# Fitting a minibinder to ribosomal protein uS5

How do you cover greasy side chains without stranding the polar groups between them? This site on bacterial uS5, a protein of the small ribosomal subunit, mixes hydrophobic surface with charges and exposed backbone, and polar groups that lose water need new partners.

Our binder has 68 residues and two helices. A script chooses the mutations, and each mutant is compared with the running best. Nothing here is measured: structures and outcomes alike are computed predictions.

Target: METQELFDQTVAIKRVAKVIKGGRRFKFSAVVVVGDGNGQVGVGIGKAGEIANAIRKATEKAKRSMEKINLFGTTIPHQSMGRQGASTVLLKPASKGTGVIACPTVAAVLTAAGIRDVLTKSLGSNTALNLARATLNGLKQLKDPEQVARNRNKNIEEVSPRLR

Starting binder: DDDDDDDNHTREELLEIMKDLLERQIKLASKKGMSPELQKQYNKNFLAYMKKYAKKLVKVIKREEEEQ

Here is the predicted structure of the unmutated complex.
Amino acid sequence: METQELFDQTVAIKRVAKVIKGGRRFKFSAVVVVGDGNGQVGVGIGKAGEIANAIRKATEKAKRSMEKINLFGTTIPHQSMGRQGASTVLLKPASKGTGVIACPTVAAVLTAAGIRDVLTKSLGSNTALNLARATLNGLKQLKDPEQVARNRNKNIEEVSPRLR
Amino acid sequence: DDDDDDDNHTREELLEIMKDLLERQIKLASKKGMSPELQKQYNKNFLAYMKKYAKKLVKVIKREEEEQ
């Protein structure tokens, strides 16, 4: 079996205005999202004096931080709310054909994870790093679809957010 | 929102960012496991970022012309 291909996407490049603790100076920071399109996704930040180096460092960190999440077909098995700093991202399952309804940063995370149908809403601060991490935190809370189905059958049939 | 329009990027920095976005998007198209549906999503994301940085580039160019 060949090495699995990873898809990366740069979601932010910013000039760093302040001197980093320890006296080092960084001119740029980059936030990168990496995923396999099939449930593994990571987010990383890198800082360097040149844009290309900042992106390379962010990509390496994103790859090292990849985590597997539970999907449900082209969507997610249940709604979830992820938080990071002042950012909150609400994730809701969506029917096939809906698409990824999200701002570009949140969409990059969801796309890298392989989600094709999802509704989202961001609340609070919208910095790219916080949005990306809040989205990932919401994805990490997703439960196994089989376990979700068993829980519904066990108690009440109800409150189904989707016909899937 | 940290995506304001007036980041302090130079013209050359914005061109470098846009070049990197394009190069990475081209590499994505050739990757094993890239489905047509996944490619559509990455194209949409790419266009959003490219449009953002193109707007910033136009602002920087106009600012440079005014400083003459």

## K31->L/Y42->M

Q: Loop residue K31 hydrogen-bonds to the target's L6 backbone, while Y42, on helix 2, rests against target F7, Q9 and T111. Does K31->L/Y42->M send predicted binding up, down or flat?

A: Down. Both replacements still touch target F7, but the backbone bond disappears, and binder positions 42 and 45 lose target Q9. Those polar losses may explain the drop.

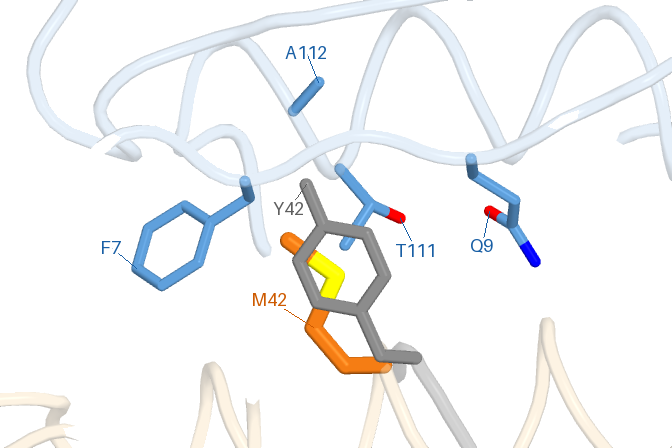
Y42->M beside target F7, Q9 and T111, with the old side chain gray, the new one orange and target residues blue. Only one of the repeated predictions is pictured each time, with dashes for its possible hydrogen bonds; some don't hold up in repeat predictions, and the text doesn't count them.

## K31->R/Y49->R

Q: K31 holds the target's L6 backbone. Y49, on helix 2, touches target V11 and hydrogen-bonds to target P104 and T105. Is K31->R/Y49->R predicted to bind more strongly?

A: No, it appears far weaker. R31 loses the backbone bond, and R49 keeps only target V11. A flexible, charged chain probably replaces the ring poorly, though either mutation could be responsible.

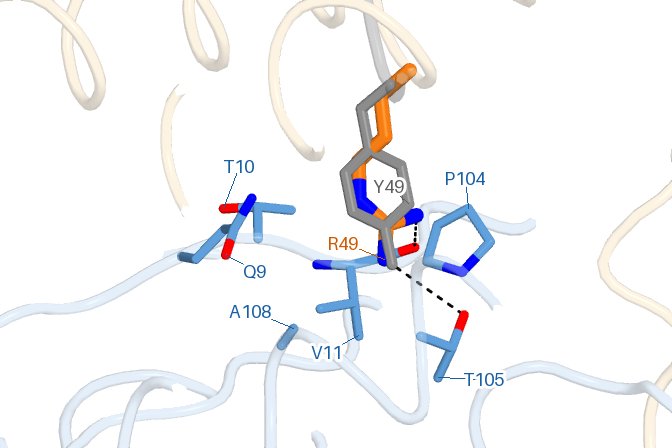
Y49->R near target V11, P104 and T105.

## D2->E/E13->D

Q: D2, in the opening loop, grazes target N126. E13, on helix 1, forms a salt bridge with target R15 and touches target F28. Does D2->E/E13->D cost any predicted binding?

A: No, it gains, and becomes the running best. The longer E2 reaches target T127 and A128, bonding to the latter's backbone, while D13 keeps both partners. Extra reach may help, but neither mutation is tested alone.

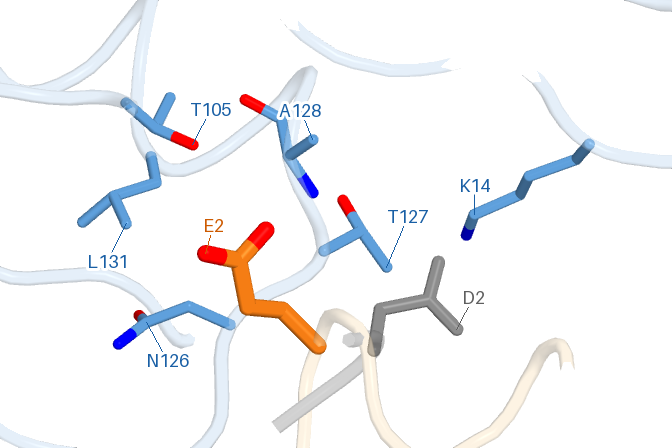
D2->E near target N126, T127 and A128.

## T10->E/Q41->R

Q: The binder's loop residue T10 brushes target R15, and Q41, on helix 2, meets target T111 and R116. Is modelled binding preserved, improved or reduced following T10->E/Q41->R?

A: Greatly reduced. E10 remains peripheral. R41 bonds to the backbone of target I115 and R116, but sits close to the latter's positive charge, so repulsion may contribute.

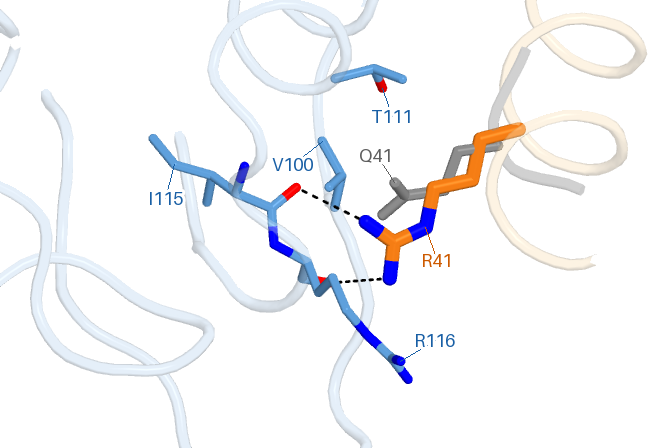
Q41->R beside target T111, I115 and R116.

## E2->P/R24->F/Y42->W

Q: E2 contacts target T127 and A128, R24 on helix 1 leans on target I55, and Y42 meets target F7, Q9 and T111. Up, down or flat: what is predicted for E2->P/R24->F/Y42->W?

A: Sharply down, with no reliable placement of the binder. Tryptophan may be too bulky here, but there are no trustworthy contacts to check.

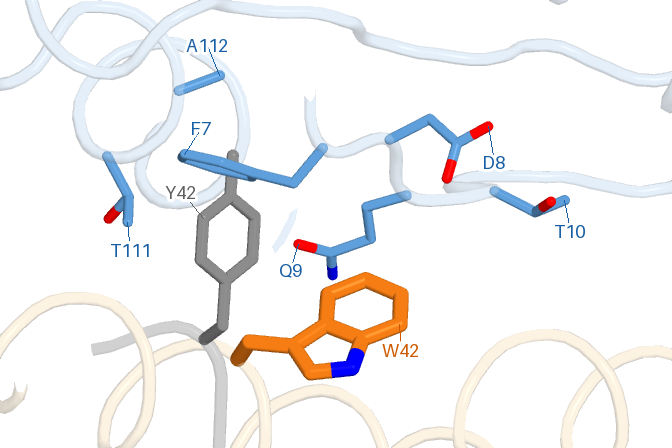
Y42->W with target F7, Q9 and T111.

## D1->H/D13->Y/K32->H

Q: D1 hydrogen-bonds to target S125, D13 pairs with target R15, and loop residue K32 touches target E5. Should we expect D1->H/D13->Y/K32->H to bind more strongly?

A: No, it is predicted to bind much more weakly. Y13 still contacts target R15 and F28 but cannot form a salt bridge, and both histidines make little contact. Losing the charge pair is one plausible cause.

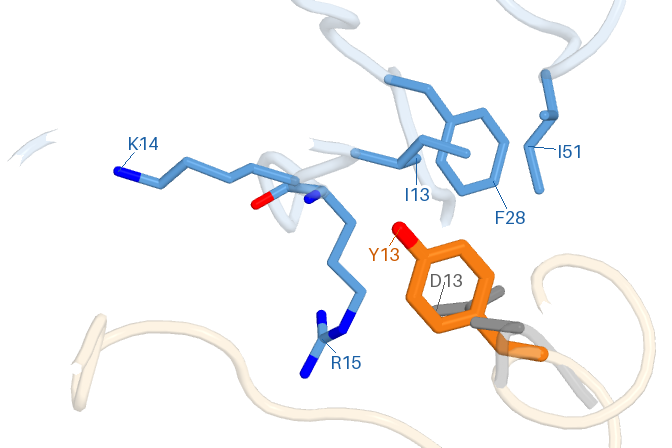
D13->Y beside target R15 and F28.

## L21->Q

Q: L21, on helix 1, only skims T10 on a target strand. Does L21->Q cost us anything in computed binding?

A: No, it gains, and is carried forward. Q21 settles against target T10 and hydrogen-bonds to it, suggesting that an amide suits this polar spot. Farther away, binder E2 picks up target T105 and L131, which may also help.

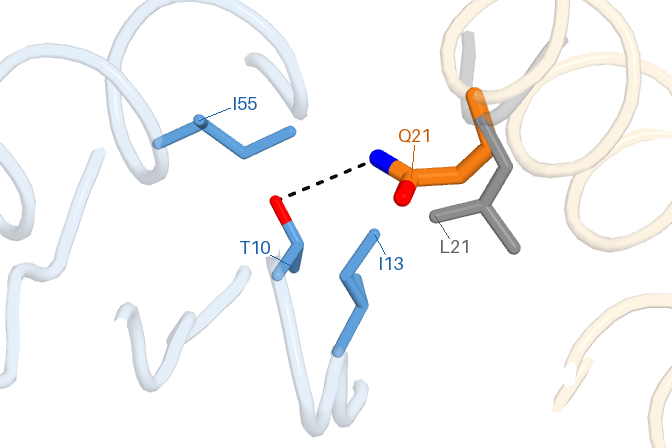
L21->Q with target T10, I13 and I55.

## D1->N/E2->S/L38->P

Q: D1 now grazes target C103, E2 contacts target T105 and L131, and L38 on helix 2 lies against target F7. Does D1->N/E2->S/L38->P preserve, improve or reduce predicted binding?

A: It reduces it severely. N1 and S2 find no stable partners, P38 meets target R116 instead of F7, and binder Q21 loses its hydrogen bond. Proline may distort the helix, compounding the losses at the tip.

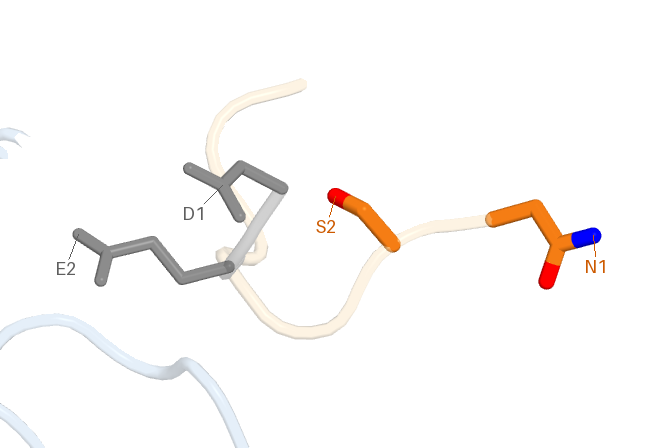
E2->S and D1->N, with the old binder laid onto the new pose and no target residue close enough to draw.

## H9->N/K44->I/Y49->F

Q: Loop residue H9 bonds to the target's I13 backbone, K44 on helix 2 brushes target V100, and Y49 bonds to target P104 and T105. Does H9->N/K44->I/Y49->F move predicted binding up or down, or leave it flat?

A: Up, giving a new running best. N9 bonds to the backbone of both target I13 and R15, and I44 makes no lasting contact. F49 gives up the hydroxyl's bonds and lies against target T10 and V11. The hydroxyl seems dispensable, though credit cannot go to any single mutation.

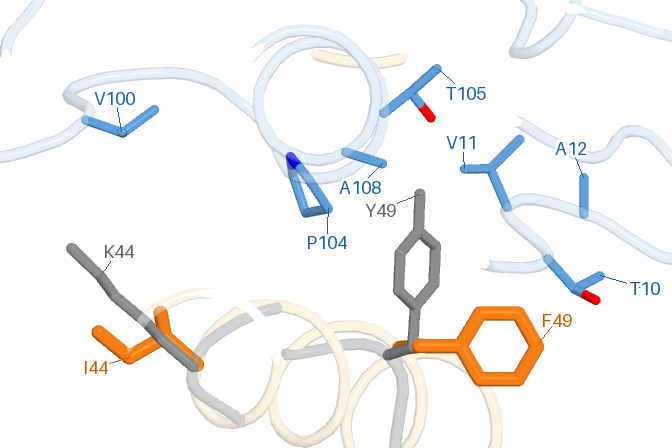
Y49->F and K44->I with target T10, V11, V100 and P104.

## N8->G/D20->L/Q41->R

Q: Loop residue N8 skims target R15, D20 on helix 1 skims target I55, and Q41 touches target V100 and T111. Is N8->G/D20->L/Q41->R predicted to bind more strongly?

A: No, it appears comparable, so the running best stands. L20 gains target I51 and A52, while binder N9 loses its bond to target R15. R41 touches target T111 without approaching R116, suggesting that the earlier drop depended on its surroundings or on T10->E.

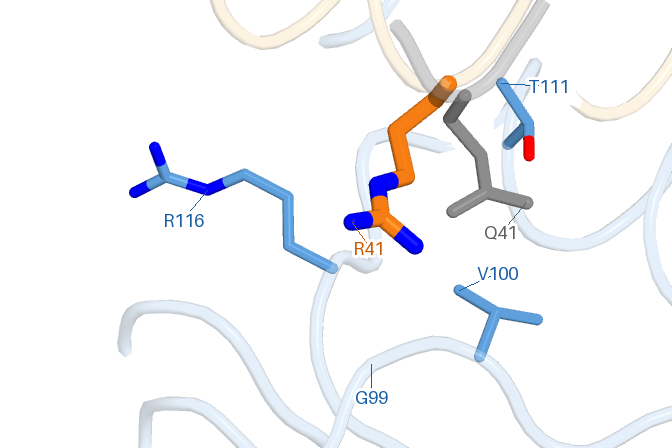
Q41->R with target V100, T111 and R116.

## K19->R/F49->I

Q: K19, on helix 1, has no regular partner, while F49 covers target T10 and V11. Does K19->R/F49->I cost any modelled binding?

A: Yes, a great deal, and no convincing complex emerges. Because position 19 lies outside the interface, losing the ring is the likelier cause.

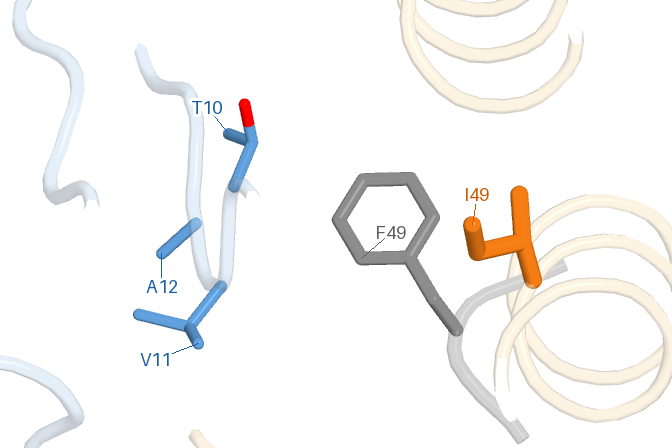
F49->I laid onto the earlier design's pose, beside target T10, V11 and A12.

## D20->L

Q: D20 makes only glancing contact with target I55. Is predicted binding preserved, improved or reduced following D20->L alone?

A: Preserved, and the mutation is not kept. L20 meets target I51 and A52, and binder R24 gains a salt bridge to target D8. However, binder N9 releases target R15, and Q21 trades its contact with target T10 for a backbone bond. These changes may cancel.

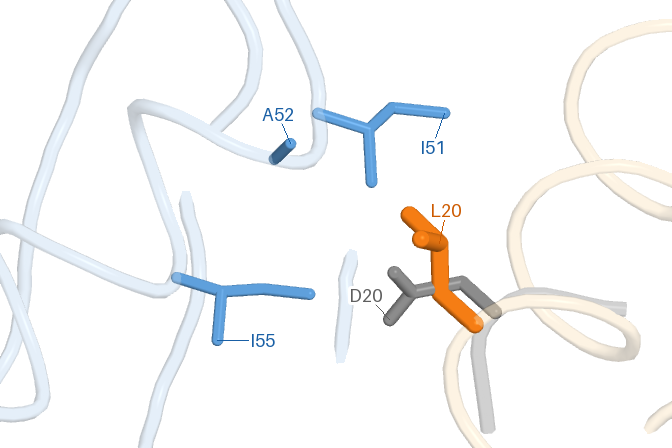
D20->L beside target I51, A52 and I55.

## N8->G/R24->K/F49->I

Q: N8 brushes target R15, R24 rests on target I55, and F49 meets target T10 and V11. Is the prediction for N8->G/R24->K/F49->I up, down or flat?

A: Far down, with the binder's position uncertain. N8->G is tolerated in an earlier mutant, so suspicion falls on F49->I, although R24->K may contribute.

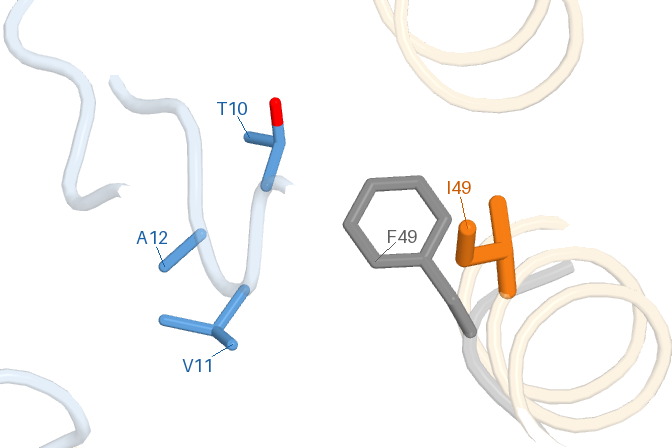
F49->I overlaid on the earlier design's pose, with target T10, V11 and A12.

## I17->T/F49->I/E65->A

Q: I17, on helix 1, nestles against target I13 and I51. F49 covers target T10 and V11, while E65, late in helix 2, has no steady partner. Is I17->T/F49->I/E65->A expected to bind more strongly?

A: No, it appears far weaker, without a dependable pose. Besides the missing ring, a smaller, polar threonine probably fits poorly between the target's isoleucines.

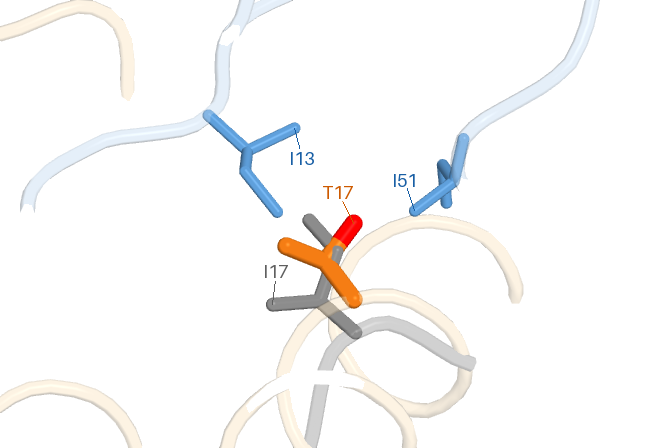
I17->T with target I13 and I51.

## L38->V/F49->I

Q: L38 touches target F7, and F49 touches target T10 and V11. Does L38->V/F49->I carry a predicted cost in binding?

A: Yes, a large one, and the pose is again unresolved. Every mutant containing F49->I shares this result. It is never tested alone, but the pattern suggests that a short, branched chain cannot replace the flat ring.

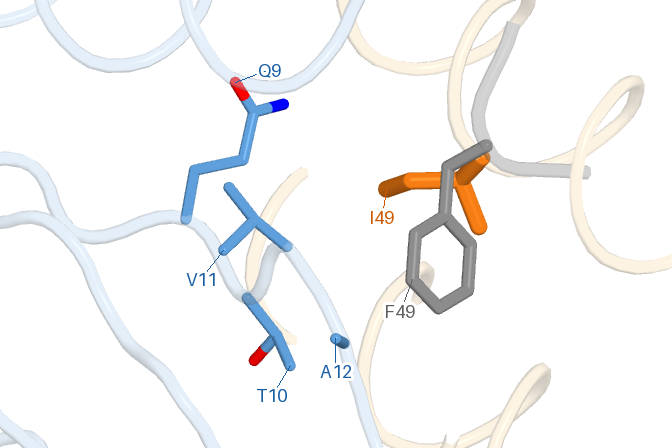
F49->I placed on the earlier design's pose, near target Q9, T10, V11 and A12.

## Q21->L/E65->A

Q: Q21 hydrogen-bonds to target T10, and E65 lies outside the interface. Is computed binding preserved, improved or reduced following Q21->L/E65->A?

A: Preserved, leaving the running best unchanged. L21 loses the bond, but binder R24 pairs with target D8, and F49 gains target Q9 and P104. These may compensate, so glutamine's earlier advantage seems to depend on context.

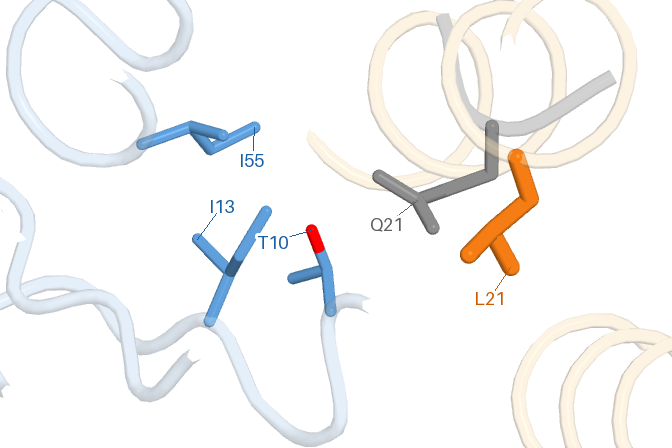
Q21->L with target T10, I13 and I55.

## What this target wants

The overall best carries D2->E/H9->N/E13->D/L21->Q/K44->I/Y49->F. It has a confidently modelled interface and is predicted to bind far better than the start.

Final binder: DEDDDDDNNTREDLLEIMKDQLERQIKLASKKGMSPELQKQYNINFLAFMKKYAKKLVKVIKREEEEQ

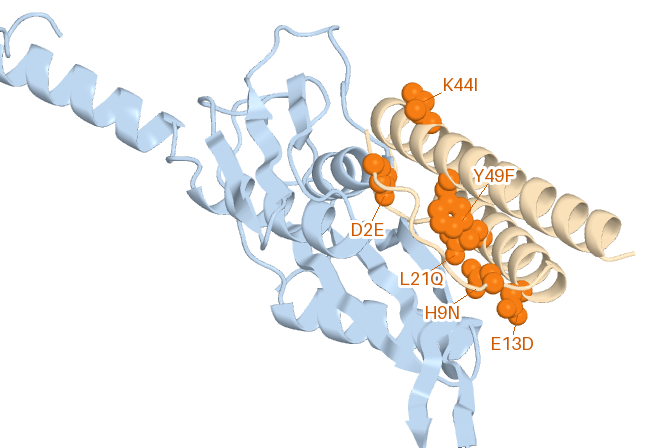
The final complex, with the target pale blue, the binder pale orange and side chains that differ from the start as orange spheres.

The predictions favor an aromatic ring at binder position 49, against target V11. They also favor keeping the hydrophobic cover: binder I17 against target I13 and I51, and binder L28, M34, L38 and Y42 around target F7.

Among polar contacts, they favor an acid at binder position 13 for target R15, and backbone hydrogen bonds from binder N9 and K31. Amides fit at binder position 45, facing target Q9 and T111, and at 21, where leucine can also serve. Position 20 accepts aspartate or leucine.

The predictions argue against isoleucine or arginine at binder position 49, proline at 38, losing the acid at 13, and crowding target R116 with positive charge. These warnings all come from combined mutations, and the one against isoleucine at 49 is the best supported.